# Reading a minibinder interface on a Pontibacter STAS/SEC14 domain

The surface covered by this binder combines a helix bearing exposed hydrophobic side chains, the loop that follows it, a short strand and a second helix. It belongs to a STAS/SEC14 domain-containing protein from Pontibacter. Nothing here is measured in a lab: every structure and every outcome is a computed prediction.

Target sequence: MVLFKTSKVSIYFNRPANLLQITWIQKPCMAEFKAAYLSALYFVETQPCIRLFYTDQILIGAFDAQQEGWLVQEFYPKVQHIITEDIWAAVVFSEDHFKAIVSNYKVPSALPVQRFIHFNYFTNRQEAELWLKEMKKGQNLLVAMPGSDL

Starting minibinder, 91 residues: NREKLLKKIEKTFKKIMKRMKKLGVSKANRKKVAKQLLDLVKYRGFVNVFPMLVGFMEMMKASGVSKKDIQAVLDLSFDYVKLAREWHAAS

At the start, binder helix 3 lies against the target's F98, I101, V102 and Y105. Helix 4 reaches the target's E95, K99 and S103, and the loop before helix 3 meets its Y121, W131 and E134. Each mutant is built on, and compared with, the best design so far, called the current lead. Substitutions are always in the binder.

## 1. F46K and K82D

Against the target, F46K with K82D makes for a worse predicted binder. Loop residue F46 has no stable contact, while K82 in helix 4 forms a salt bridge with the target's E95. Aspartate could repel that glutamate, but the mutant cannot be placed reliably, and neither substitution is tested alone. The starting design remains the lead.

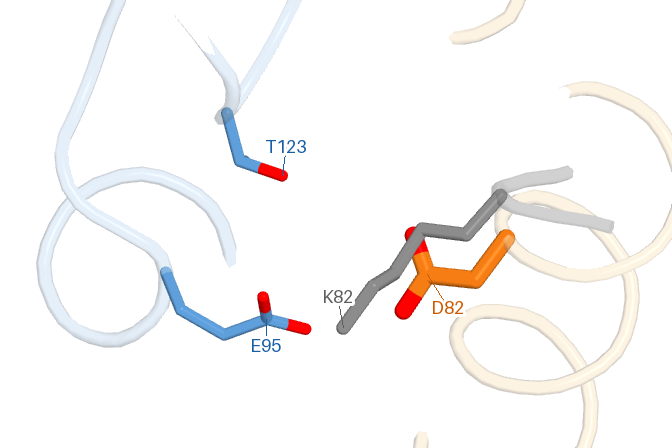
K82D near the target's E95 and T123, with the old side chain gray, the new one orange and target residues blue. Dashes in these pictures mark polar contacts in a single prediction; the discussion ignores those that don't recur across predictions.

## 2. R44Y and R85L

What R44Y and R85L do, basically, is reduce predicted binding. Loop residue R44 pairs with the target's E134, and R85 in helix 4 hydrogen-bonds to its N120 and Y121 backbone while touching F122. Losing both charged donors may be the cost, though no dependable pose emerges to confirm it. Neither is kept.

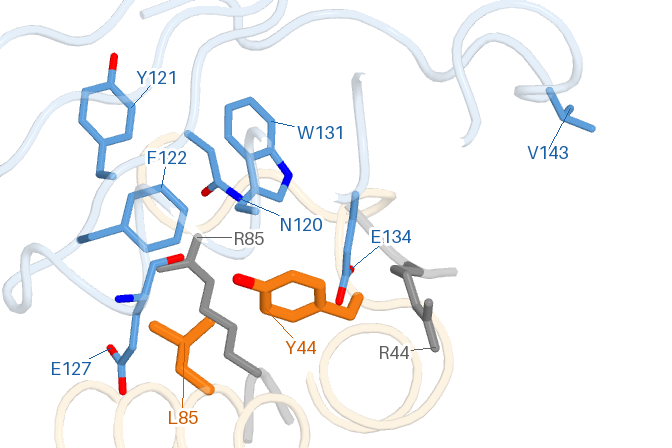
R85L and R44Y, with target residues including N120, Y121, F122 and E134.

## 3. V54Y

V54Y in the binder likely gives a poorer binder than the current lead, by prediction. V54 in helix 3 nestles against the target's V102 and Y105. The mutant's placement is uncertain, but a reasonable inference is that the tyrosine ring is too large for this spot. Valine stays.

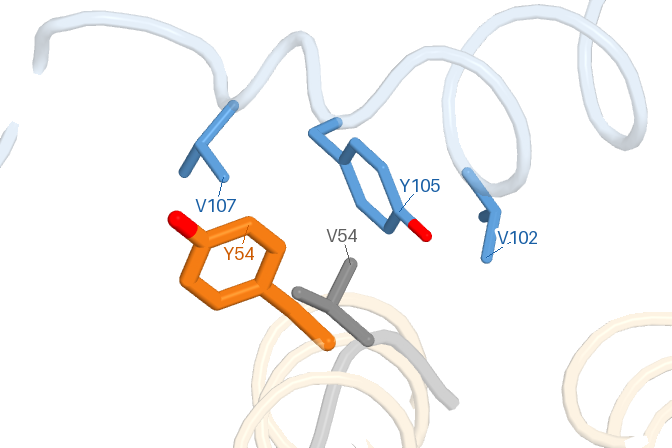
V54Y beside the target's V102, Y105 and V107.

## 4. M57K

If we introduce M57K, what we see is much tighter predicted binding. Methionine in helix 3 only grazes the target, whereas lysine hydrogen-bonds to the backbone of the target's V102, S103 and Y105 and rests against S103. Carbonyls at the end of a helix lack their usual partners, so a positive donor plausibly caps them.

The pose shifts: binder F78 trades the target's T123 for V102, and binder D75 loses its salt bridge to the target's K99. This mutant becomes the lead.

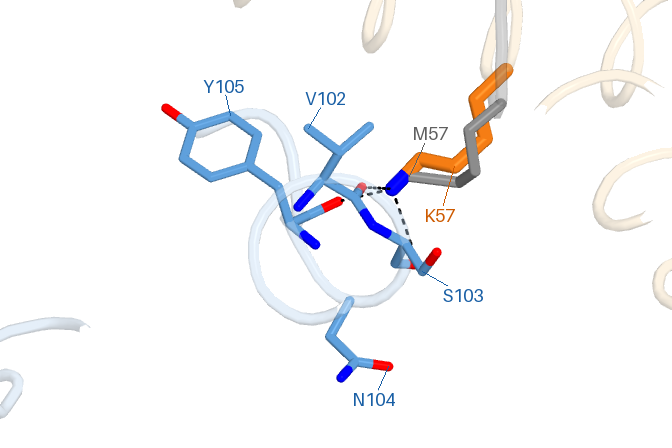
M57K with the target's V102, S103, N104 and Y105.

## 5. N48F and K57R

Incorporating N48F and K57R is predicted to boost affinity. Arginine keeps the backbone bonds that lysine makes. In the loop, N48 gives up a hydrogen bond to the target's F119 backbone and contact with Y121, and phenylalanine finds no consistent partner here.

The pose moves again, bringing binder F46 against the target's E127 and binder V47 against its L130 and W131. This new packing may outweigh the loss of the binder's R44 and K82 salt bridges and R85's bond to the target's N120. Credit cannot be divided, and both substitutions enter the lead.

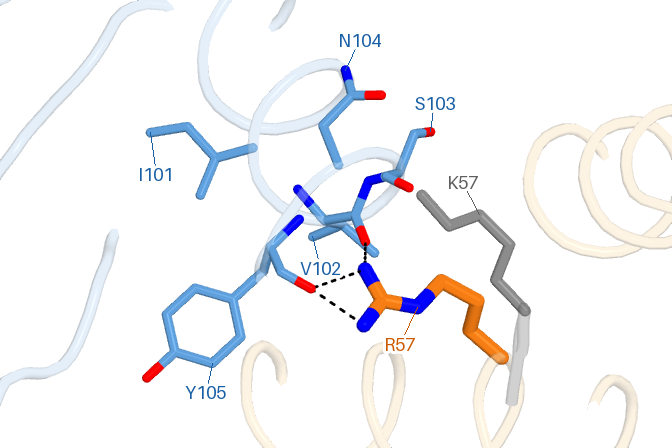
K57R alongside the target's I101 through Y105.

## 6. Q71L and R85A

The predicted effect of Q71L and R85A on binding is strongly negative. In helix 4, Q71 hydrogen-bonds to the target's S103, and R85 now forms a salt bridge with its E127. Leucine merely brushes S103, and alanine touches E127 without a charge. The binder shifts, and its V47 loses a backbone bond to the target's N120 and contact with L130. These polar side chains may help hold the pose, and the lead retains both.

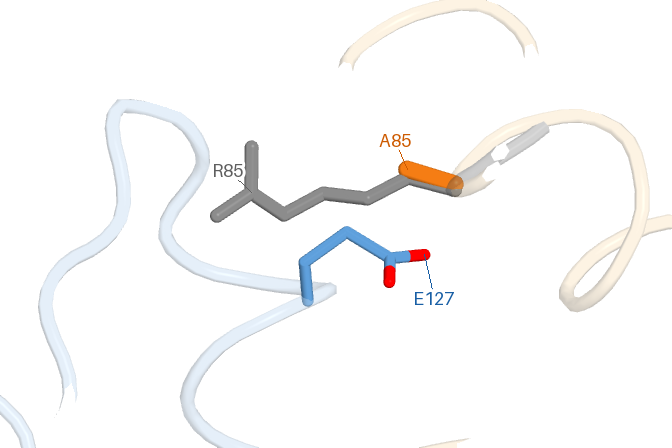
R85A near the target's E127, with the old binder overlaid on the new pose.

## 7. F46M, V54I, L74Q and F78Y

Against the target, F46M, V54I, L74Q and F78Y make for a far worse predicted binder. In the lead, F46 meets the target's E127 and V54 its Y105; in helix 4, L74 and F78 cover the target's V102, with F78 also reaching K99. Added polarity around that valine is one possible cause, but without a trustworthy pose we cannot single out a substitution. All are dropped.

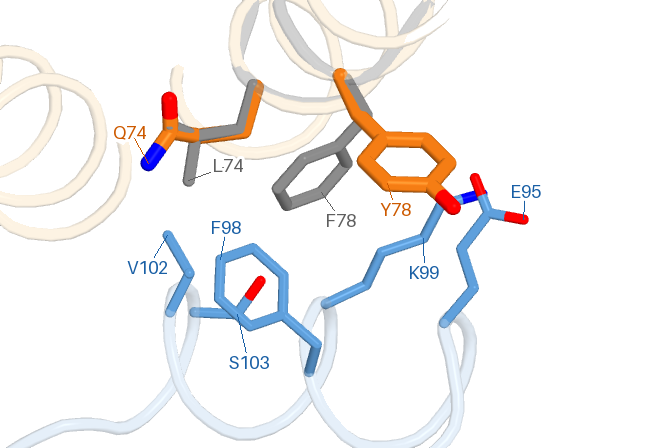
F78Y and L74Q near the target's F98, K99 and V102, with the mutant overlaid on the lead's pose.

## 8. F46L, L53F, R57Q and E58A

What F46L, L53F, R57Q and E58A do is sharply reduce predicted binding. L46 still touches the target's E127, and F53 in helix 3 still meets its F98 and V102. Neutral Q57 keeps the backbone bonds to the target's V102 and S103 but loses Y105, and A58 lets go of its V107.

Binder L74 and F78 also leave the target's V102, although F78 and K82 regain contact with its E95. Weaker capping and crowding by the new ring are both plausible causes. The lead is unchanged.

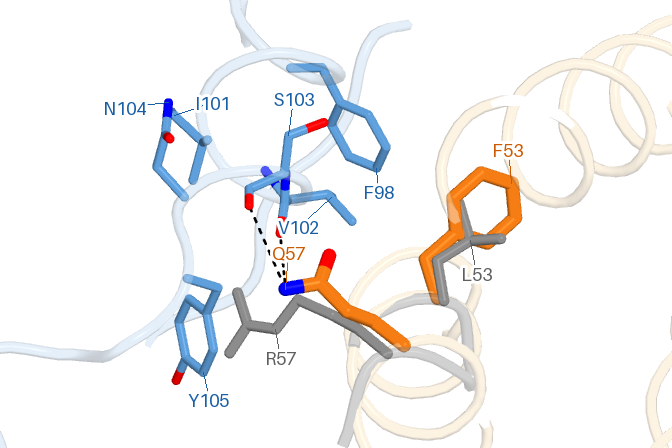
R57Q and L53F with target residues including F98, V102, S103 and Y105.

## 9. F50T, V54A, L74A and K82A

F50T, V54A, L74A and K82A together likely give a much poorer binder, by prediction. F50 in helix 3 spans the target's F98, I101, V102, Y105 and Y121, while V54 and L74 adjoin that patch and K82 hardly reaches the target's E95. Shrinking them all probably strips away hydrophobic coverage, and no convincing pose remains. The set is discarded.

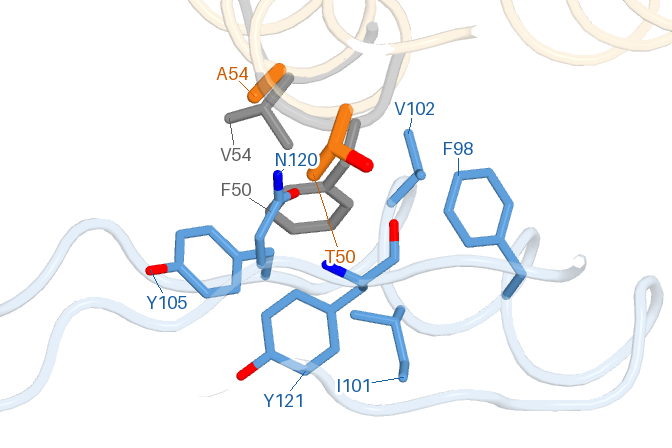
F50T and V54A at the target's F98, I101, V102, Y105 and Y121, with the mutant overlaid on the lead's pose.

## 10. D39G, V47T, F50Y and R57K

If we introduce D39G, V47T, F50Y and R57K, we see tighter predicted binding. Position 39 in helix 2 makes no lasting contact either way. Threonine, similar in shape to valine, keeps the backbone bond to the target's N120 and the packing against L130 and W131; it loses F122 but adds a hydrogen bond to E134.

Y50 keeps the ring's contacts except the target's Y105, which binder E58 now touches. K57 bonds to the target's S103 and Y105 backbone. No substitution is isolated, and all four pass into the new lead.

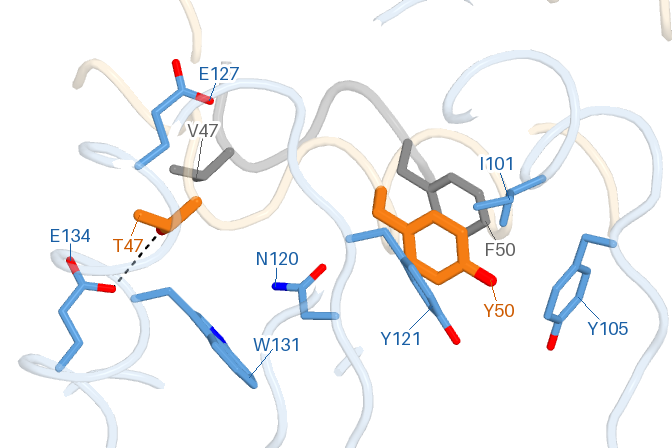
F50Y and V47T with target residues including I101, Y121, W131 and E134.

## 11. F48S

Incorporating F48S is expected to reduce affinity greatly. In the current lead, F48 lies against the target's W131 and M145, whereas serine only skims its F119, N120 and Y121. The pose shifts, separating binder F46 from the target's E127 and binder T47 from its N120 and L130. Since this substitution is made alone, it suggests that the ring steadies the whole loop. F48 stays.

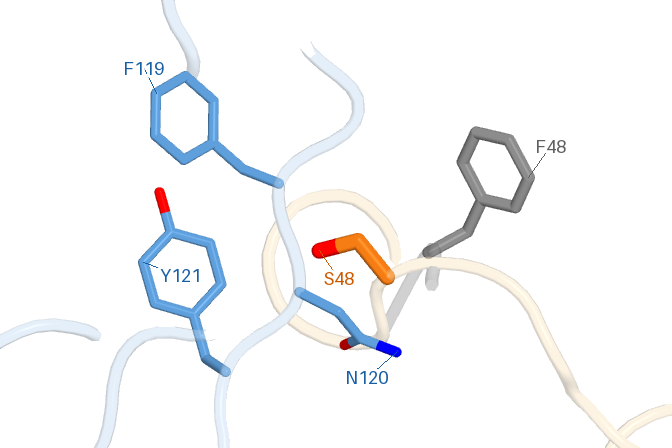
F48S near the target's F119, N120 and Y121, with the old binder overlaid on the new pose.

## 12. K82R and R85V

The computed effect of K82R and R85V on binding is strongly negative. K82 is only marginally in contact with the target's E95, and arginine preserves its charge. Valine, however, cannot reproduce R85's salt bridge to the target's E127, making it the likelier cause, though the mutant has no reliable placement. The lead stands.

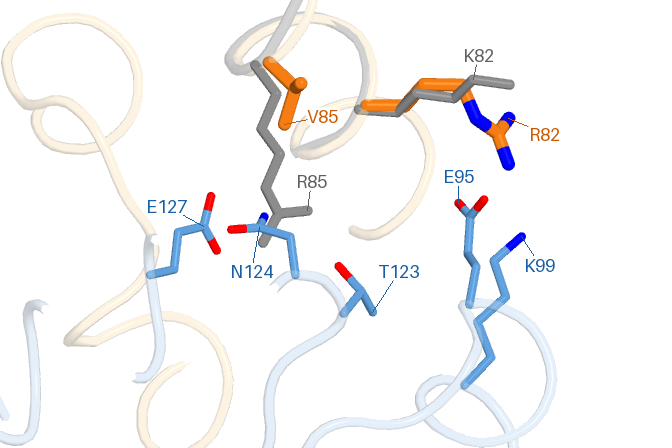
R85V and K82R near the target's E95 and E127, with the mutant overlaid on the lead's pose.

## 13. Q36S

Against the target, Q36S makes for an essentially unchanged predicted binder. In helix 2, glutamine grazes the target's G147 and serine its P146, so little seems at stake. Binder K57 regains the target's V102 backbone, while binder E58 loses its V107. The lead keeps Q36.

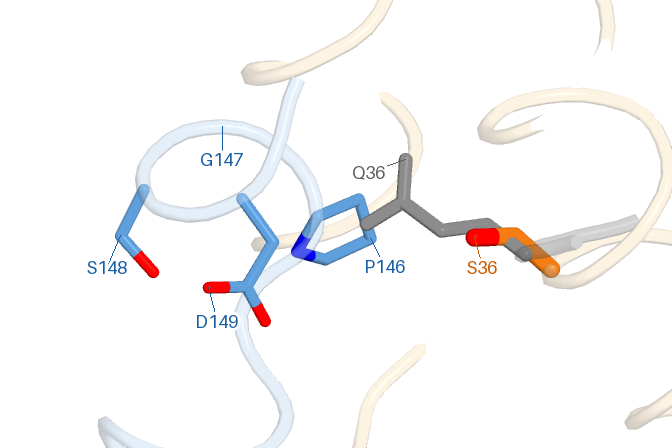
Q36S beside the target's P146, G147, S148 and D149.

## 14. T47L

What T47L does, basically, is leave predicted binding as it was. Leucine keeps the backbone bond to the target's N120 and the contacts with L130 and W131, exchanging the E134 hydrogen bond for packing against E127. That hydrogen bond therefore looks replaceable. The lead keeps T47.

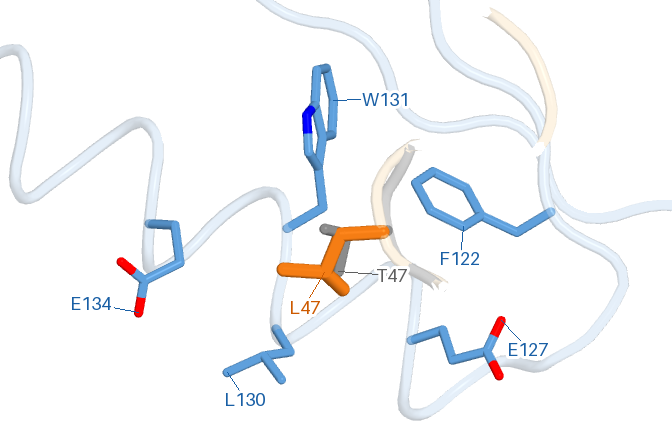
T47L among the target's F122, E127, L130, W131 and E134.

## 15. T47Q and Y50F

T47Q with Y50F is predicted to be about on par with the current lead. Glutamine preserves threonine's contacts, including the hydrogen bond to the target's E134. Phenylalanine recovers the target's Y105 as binder E58 loses it. The ring at position 50 thus seems to matter more than its hydroxyl. Neither substitution is adopted.

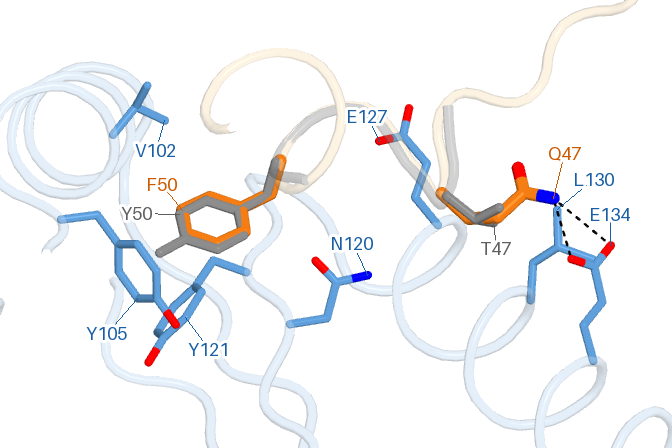
Y50F and T47Q with target residues including V102, Y105, L130 and E134.

## 16. Q36H, F46I, Y50E and L74Y

If we introduce Q36H, F46I, Y50E and L74Y, we see much looser predicted binding. Q36 is peripheral, but F46 meets the target's E127, Y50 fills its hydrophobic patch and L74 touches its V102. Burying glutamate in that patch should be costly, and tyrosine at 74 may crowd it. With no credible pose, these remain inferences, and the set is dropped.

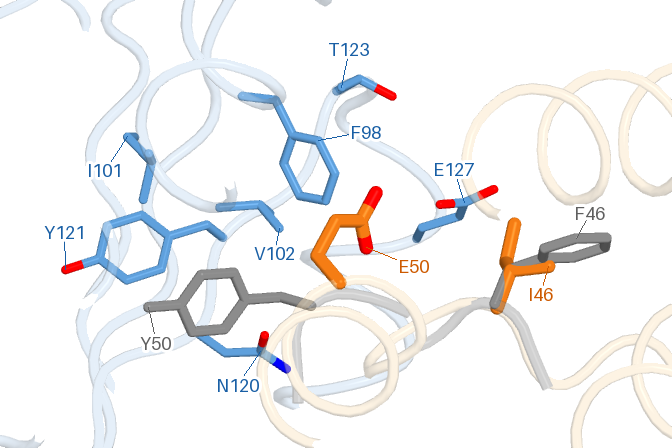
Y50E and F46I near the target's F98, V102, Y121 and E127, with the mutant overlaid on the lead's pose.

## What the target wants

The best design is mutant 10, which differs from the start by D39G, V47T, N48F, F50Y and M57K. It is predicted to bind far better than the start, with a confidently modelled interface.

Final sequence: NREKLLKKIEKTFKKIMKRMKKLGVSKANRKKVAKQLLGLVKYRGFTFVYPMLVGFKEMMKASGVSKKDIQAVLDLSFDYVKLAREWHAAS

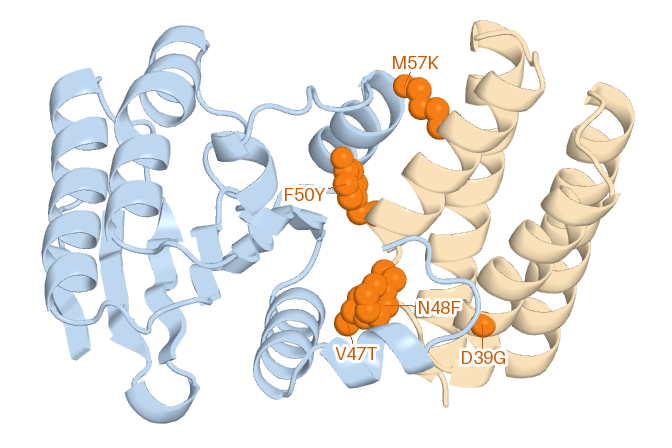
The final complex, with the target pale blue, the binder pale orange and side chains that differ from the start shown as orange spheres.

The predictions favor hydrophobic coverage of the target's F98, I101, V102 and Y105: phenylalanine or tyrosine at binder position 50, surrounded by V49, L53, V54, L74 and F78. They also favor lysine or arginine at 57, donating hydrogen bonds to the backbone at the end of that target helix.

In the binder loop, they favor phenylalanine at 48 against the target's W131 and M145, with F46 beside its E127. Position 47 accepts threonine, leucine or glutamine, each keeping the backbone bond to the target's N120. Binder Q71 and R85 supply polar links to the target's S103 and E127; every mutant replacing R85 fares worse, though always alongside another substitution.

The predictions argue most directly against tyrosine at 54 and serine at 48. Less certainly, because the changes come in groups, they argue against shrinking the hydrophobic cluster, placing polar or acidic side chains within it, or removing the positive charge at 57 or 85.